# Tuning a minibinder against a whipworm major sperm protein

The target was major sperm protein from the whipworm Trichuris, or possibly one domain of it. Its binding site was a patch of strands and loops where tyrosines and prolines lay among acidic side chains.

Target sequence: MNGTQEKRIPGNLLIEPREEFEFDDLLDEKNQWVFRLTNLGSHTLAWLTVINNWKLLDVYPPCGLLRPSESVEAYVCCEFTESVTGCRSRDHISFQWTEVDDSLTEFDRSVFDGDVIIRRQSVIIKYNF

Starting binder, 63 residues: MRVTPRELYRRLAKLKRKVRRRGGEAEFHVISNEEQIFIYEGKILIIVFDKDTDTAEVEEVEV

Predicted structure:
């Protein structure tokens, strides 16, 4: 079992905004929010998103690779219906990431299925109208 | 055609909504930092990003 002594904790992924954001003016079908993700560590990160309300929310791209110091913009697109009224809905987006070999050039979700440490950060979404 | 990432994703979100409203499904796959695909209704959108211009080239292929 190669590399089994001690697993390295993945480097920091800076996610902006960090804690929560609100969709203002939920009546606009074009409503789109942007997260900027920056790899502050010294190793390549694989990252992905999990959303609890997939009927309303999409993230583009929903996953990828980030080299050290590299940034990417992830766009959150929301489809509003009459069922999305008020700011009491508590949807969230969970960002998850782990370190991968720097030689990896393509994202493969299976990297998260291995014996790896996964870091997570959630951002709460509030809907205002 | 060539679009910015913001406009690309706005259009993909609208397209996914239209597909879901008629009972279909759409799939989005990230191949690499520079290549993504969007699959819907027997069609594939091949999306290739150019970091120097901050744009993506989109080609539609019917399967």
């Amino acid at each position: 079992m190669n590399g089994t002594q001690e697993k390295r904790i993945p480097g920091n992924l800076l996610i902006e905004p960090r804690e929560e954001f609100e969709f203002d003016d939920l009546l606009d079908e074009k409503n789109q929010w942007v997260f900027r993700l920056t790899n502050l560590g010294s190793h390549t990160l694989a990252w992905l998103t999990v959303i609890n309300n997939w009927k309303l929310l999409d993230v583009y791209p929903p996953c990828g690779l980030l080299r050290p110091s590299e940034s990417v913009e992830a766009y959150v697109c929301c489809e509003f219906t009459e069922s999305v009224t008020g700011c009491r809905s508590r949807d969230h987006i969970s960002f998850q990431w782990t370190e991968v070999d720097d030689s990896l050039t393509e994202f493969d979700r299976s990297v998260f299925d291995g014996d790896v440490i996964i870091r997570r950060q959630s951002v709460i979404i509030k809907y205002n109208f | 055609m060539r679009v910015t990432p913001r406009e690309l994703y706005r259009r993909l979100a609208k397209l996914k909504r239209k597909v879901r409203r008629r009972g279909g499904e759409a799939e989005f796959h990230v191949i690499s930092n520079e290549e993504q695909i969007f699959i819907y209704e027997g069609k594939i959108l091949i999306i290739v990003f150019d970091k120097d211009t901050d744009t993506a080239e989109v080609e539609e292929v019917e399967v």

The binder's first helix lay across the target's Tyr60, Tyr75 and Cys77, with salt bridges to Asp58 and Glu79. Each candidate made swaps in the baseline, the best binder so far. All structures and outcomes here were computed, and none was confirmed by experiment.

## Pro5 to Phe, Tyr9 to Trp, Ala13 to Tyr

In the binder's helix, Pro5 touched the target's Tyr75, Tyr9 lay against Tyr60, Pro61 and Tyr75, and Ala13 met Cys77. The candidate was predicted to bind far more loosely than the baseline. No reliable pose emerged; three larger side chains may have crowded one face.

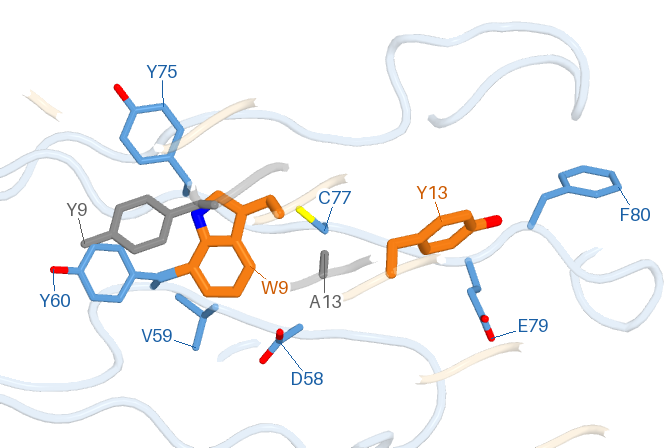
Tyr9 to Trp and Ala13 to Tyr near the target's Tyr60, Tyr75 and Cys77, with old side chains gray, new ones orange and target residues blue. Each close-up shows one of several predicted models, with close polar atoms joined by dashes; the description keeps to bonds found in a majority of the models.

## Arg17 to His, Phe38 to Tyr

Arg17, on the helix, formed a salt bridge with the target's Glu79, while Phe38, on the third strand, grazed Tyr60. These swaps tended to worsen predicted binding. His17 still touched Glu79 but lost the bridge, a plausible cost of a shorter, mostly neutral side chain. Tyr38 stayed marginal.

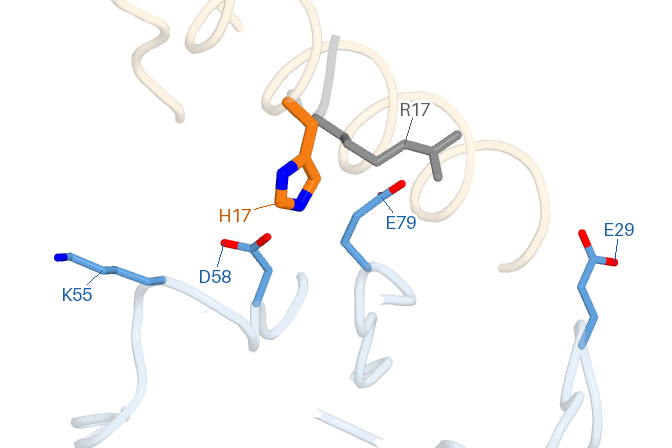
Arg17 to His beside the target's Asp58 and Glu79.

## Lys16 to Arg, Phe28 to Leu

Helix residue Lys16 paired with the target's Asp58, and second-strand Phe28 covered Tyr60, Pro61 and Pro62. The swaps appeared to boost modelled binding, making this the baseline. Arg16 kept the salt bridge, Leu28 touched only Tyr60, and binder Val30 reached Pro62, though Arg17 lost its bridge. Arginine's broad charged tip may suit Asp58, but neither swap was tested alone.

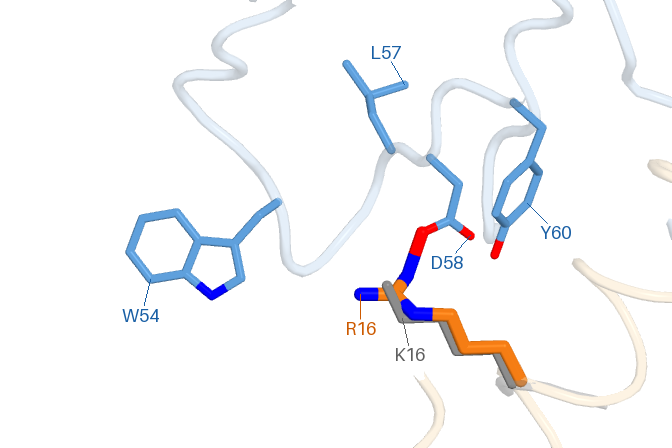
Lys16 to Arg near the target's Asp58 and Tyr60.

## Pro5 to Leu, Ala13 to Gly, Arg16 to Met

Pro5 now only brushed the target's Tyr75, Ala13 rested on Cys77, and Arg16 bridged to Asp58. Predicted binding was much looser, with no dependable pose. Methionine cannot form that bridge, and glycine may have loosened the helix.

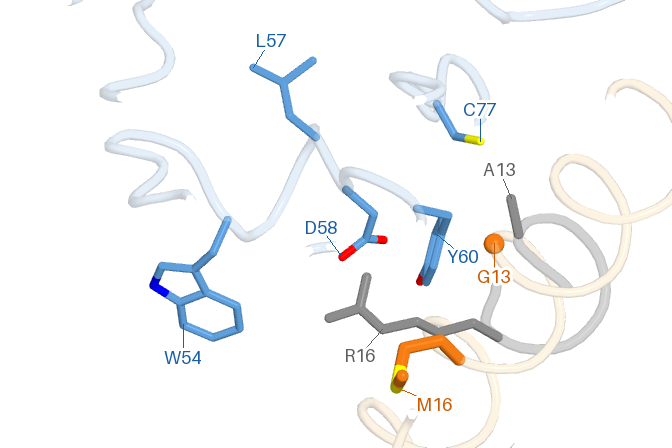
Arg16 to Met and Ala13 to Gly near the target's Asp58, Tyr60 and Cys77.

## Arg16 to Tyr

This single swap replaced the binder's charged partner for the target's Asp58. It worsened computed binding. Tyr16 still lay against Asp58, but without a salt bridge. New contacts elsewhere, including binder Ile31 on Glu106, did not compensate, suggesting that charge mattered here.

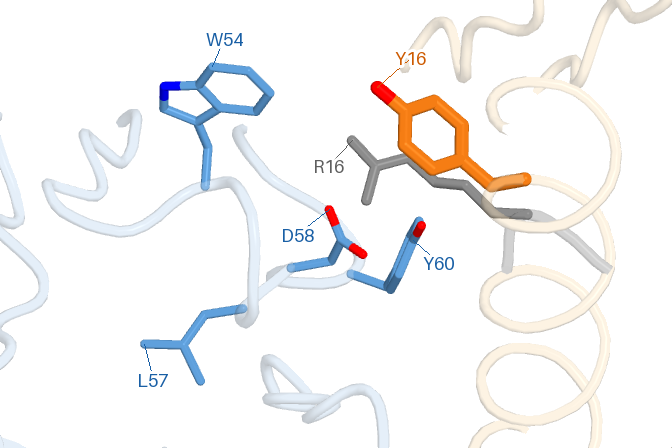
Arg16 to Tyr beside the target's Asp58 and Tyr60.

## Ala13 to Leu

Ala13's small methyl group reached only the target's Cys77. The swap appeared to boost predicted binding greatly and was carried forward. Leu13 spanned Tyr60, Tyr75 and Cys77, probably filling a hydrophobic hollow that alanine left open. The binder's Leu12 and Arg16 also settled onto Tyr60, and Arg21 bridged to Glu79.

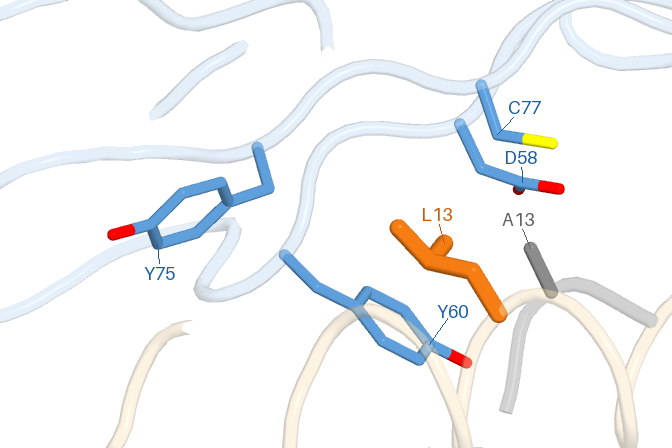
Ala13 to Leu among the target's Tyr60, Tyr75 and Cys77.

## Ala26 to Lys, Ser32 to His, Phe38 to Tyr

On the binder's strands, Ala26 skimmed the target's Tyr60, Ser32 skimmed Thr105 through Phe107, and Phe38 now leaned on Tyr60. The candidate was expected to bind far more loosely, and its placement was uncertain. Extra bulk and polarity near Tyr60 may have interfered.

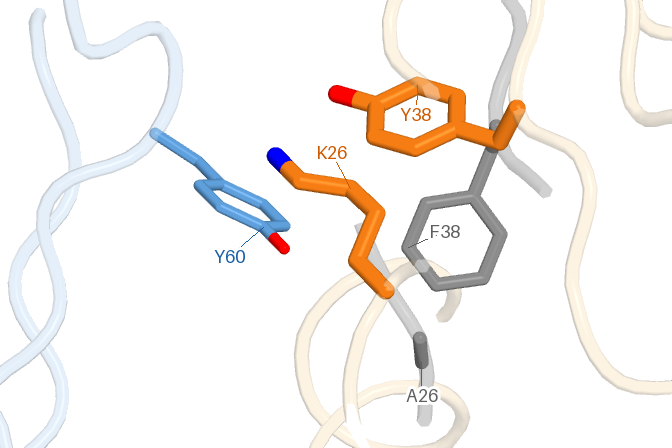
Ala26 to Lys and Phe38 to Tyr by the target's Tyr60, overlaid on the baseline's pose.

## Arg6 to Ser, Arg16 to Leu, Ala26 to Ile

Arg6, early in the helix, lay on the target's Tyr75. Arg16 contacted Asp58 and Tyr60, and Ala26 hardly reached Tyr60. Modelled binding worsened sharply, leaving no trustworthy pose. Removing the charge facing Asp58 was again a suspect, though serine would also cover less of Tyr75.

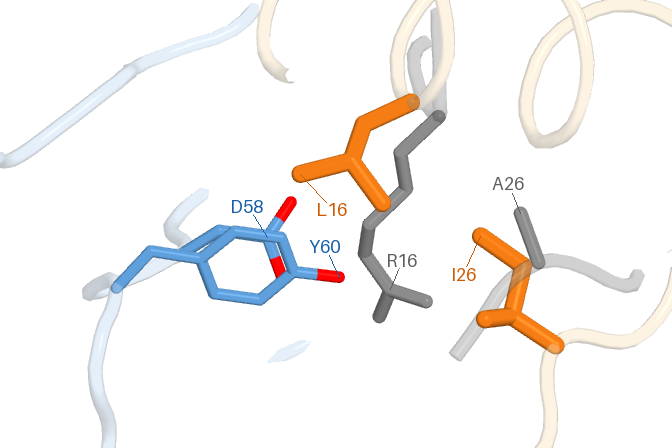
Arg16 to Leu and Ala26 to Ile near the target's Asp58 and Tyr60, overlaid on the baseline's pose.

## Arg6 to Lys, Val19 to Ala, Arg20 to Met

Along the helix, Arg6 touched the target's Tyr75, Val19 had no lasting partner, and Arg20 grazed Trp54 and Lys55. The swaps appeared to strengthen predicted binding and entered the baseline. Lys6 kept Tyr75 and hydrogen-bonded to Gln32, while Ala19 stayed clear. Met20 nestled against Trp54 and Lys55, where a neutral chain plausibly suited an aromatic ring and a positive neighbour. No swap could be credited alone.

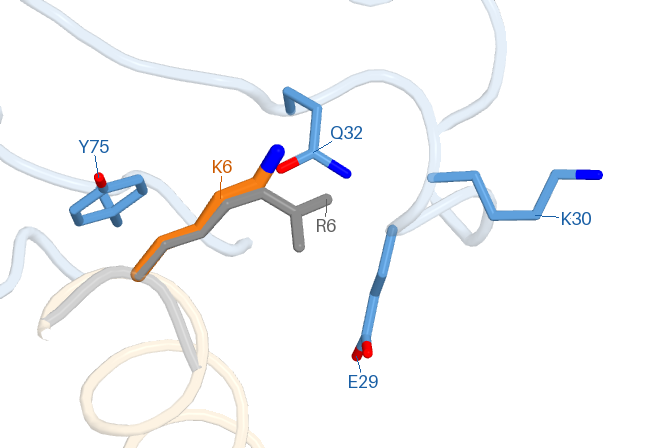
Arg6 to Lys beside the target's Gln32 and Tyr75.

## Lys6 to Arg, Leu13 to Ala, Arg16 to Lys

These swaps restored starting residues. Lys6 had engaged the target's Gln32 and Tyr75, Leu13 both tyrosines and Cys77, and Arg16 Asp58 and Tyr60. Binding was predicted to be much looser. Arg6 and Lys16 kept the polar links, but Ala13 reached only Cys77, and positions 16 and 38 lost Tyr60. Thinner packing around the tyrosines was the likely cause.

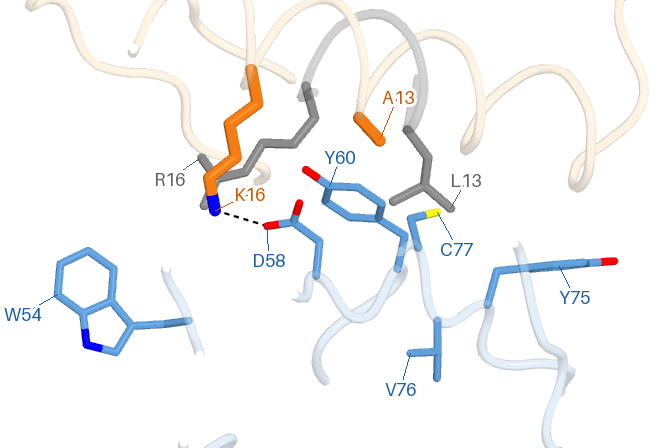
Leu13 to Ala and Arg16 to Lys near the target's Asp58, Tyr60, Tyr75 and Cys77.

## Lys6 to Arg, Arg21 to Asp, Phe38 to Asn

Lys6 met the target's Gln32 and Tyr75, helix residue Arg21 bridged to Glu79, and Phe38 contacted Tyr60. The set greatly worsened computed binding and gave no convincing pose. Aspartate could repel Glu79, and asparagine offered Tyr60 little hydrophobic surface.

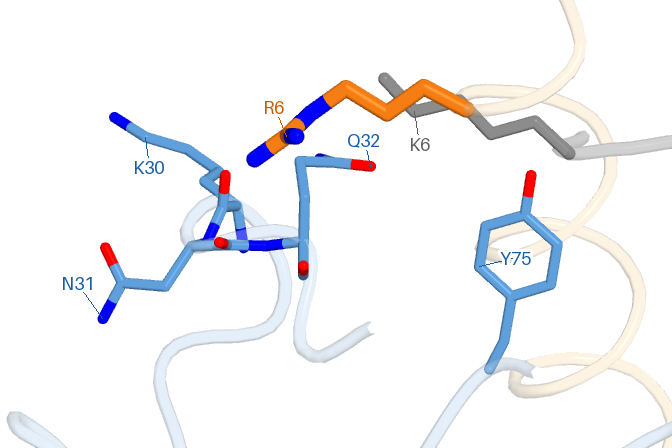
Lys6 to Arg near the target's Gln32 and Tyr75, overlaid on the baseline's pose.

## Leu12 to Arg, Arg21 to Tyr

Leu12 pressed on the target's Tyr60 from the helix, and Arg21 paired with Glu79. The swaps appeared to compromise modelled binding severely, with no settled pose. Putting charge into a hydrophobic contact while removing it from a salt bridge could have hurt twice.

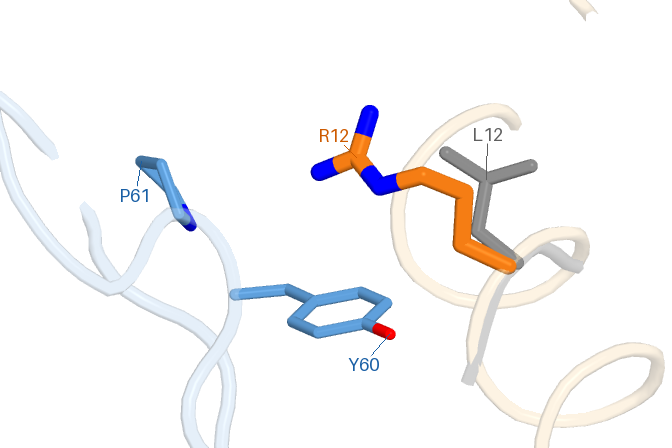
Leu12 to Arg by the target's Tyr60 and Pro61, overlaid on the baseline's pose.

## Tyr9 to Phe, Glu27 to Pro

Tyr9 lay against the target's Tyr60, Pro61 and Tyr75, while second-strand Glu27 only brushed Tyr60. The candidate was expected to bind far more loosely and could not be placed reliably. Proline lacks a backbone hydrogen-bond donor and may have disrupted the strand, so the role of Tyr9's hydroxyl stayed unclear.

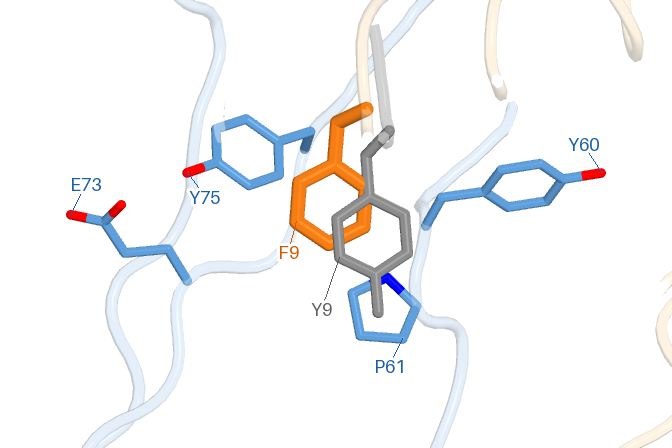
Tyr9 to Phe near the target's Tyr60, Pro61 and Tyr75, overlaid on the baseline's pose.

## Lys18 to Glu, Leu28 to Ile

Lys18, on the helix, had no consistent target partner, and Leu28 rested on the target's Tyr60. Predicted binding worsened greatly, with no credible pose. The contacts did not explain so large a drop.

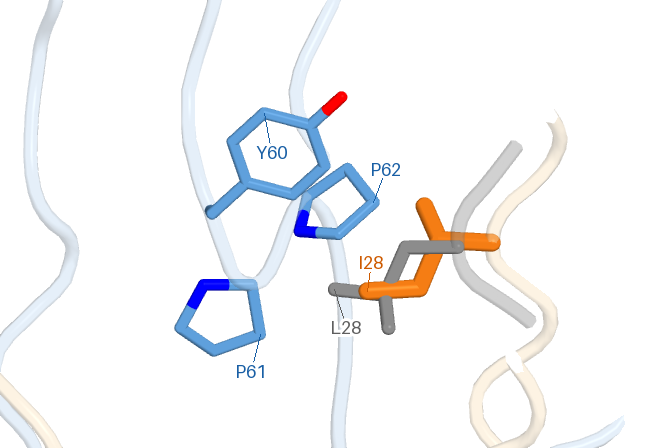
Leu28 to Ile beside the target's Tyr60, Pro61 and Pro62.

## Arg21 to Tyr, Leu28 to Lys, Ile31 to Leu

Arg21 bridged to the target's Glu79, Leu28 touched Tyr60, and second-strand Ile31 shared a backbone hydrogen bond with Phe107. The swaps appeared to compromise computed binding badly, leaving the pose unresolved. Losing the bridge and placing a charge beside Tyr60 may both have contributed.

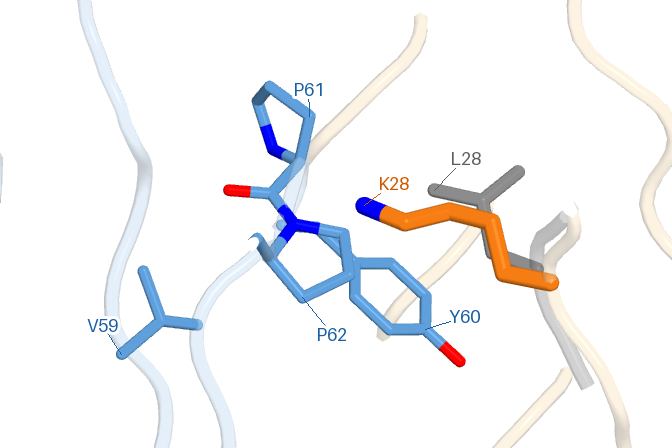
Leu28 to Lys near the target's Tyr60, Pro61 and Pro62, overlaid on the baseline's pose.

## Tyr9 to Phe, Leu13 to Ala, Ile31 to Leu

Tyr9 and Leu13 both contacted the target's Tyr60 and Tyr75, and Ile31's backbone bonded to Phe107. Binding was predicted to be far looser, again without a reliable pose. Shrinking Leu13 probably reopened the hollow, though the other swaps may have added to the loss.

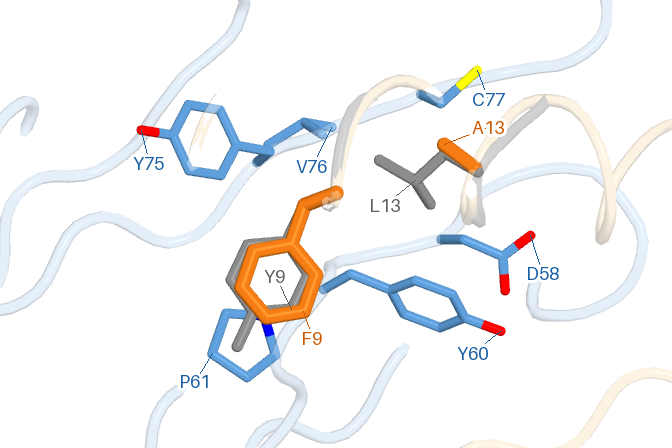
Leu13 to Ala and Tyr9 to Phe near the target's Tyr60, Tyr75 and Cys77, overlaid on the baseline's pose.

## The best design

The best design carried Arg6 to Lys, Ala13 to Leu, Lys16 to Arg, Val19 to Ala, Arg20 to Met and Phe28 to Leu. It was predicted to bind far better than the start, with a confidently modelled interface.

Final binder: MRVTPKELYRRLLKLRRKAMRRGGEAELHVISNEEQIFIYEGKILIIVFDKDTDTAEVEEVEV

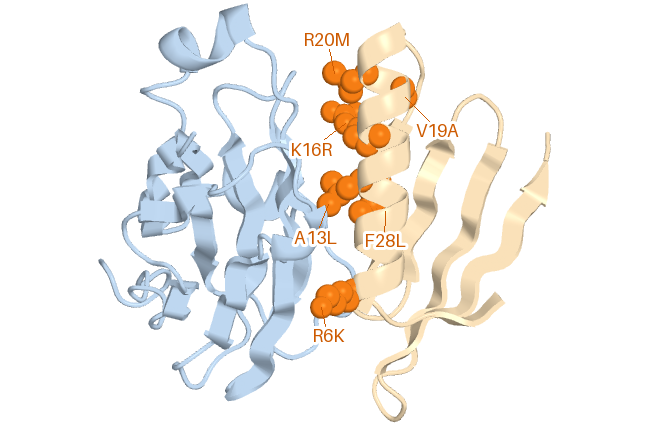
The final complex, with the target pale blue, the binder pale orange and side chains that differ from the start as orange spheres.

## What this target wants

The predictions favored hydrophobic cover for the target's Tyr60, Tyr75 and Cys77. Leucine at binder position 13 had the clearest support, surrounded by Tyr9, Leu12, Leu28 and Phe38.

Around that core, they favored positive charge facing the target's acids: binder Arg16 and Arg17 at Asp58, Arg21 at Glu79, and Lys51 at Glu70. At the edges, binder Lys6 met Gln32, Met20 covered Trp54, and Ile31's backbone paired with Phe107.

The predictions argued against shrinking position 13 or neutralizing position 16. More tentatively, since those swaps came in groups, they disfavored removing Arg21's charge, adding bulky rings at positions 9 and 13, putting proline in the second strand, or replacing the hydrophobic residues around the target's Tyr60 with polar ones.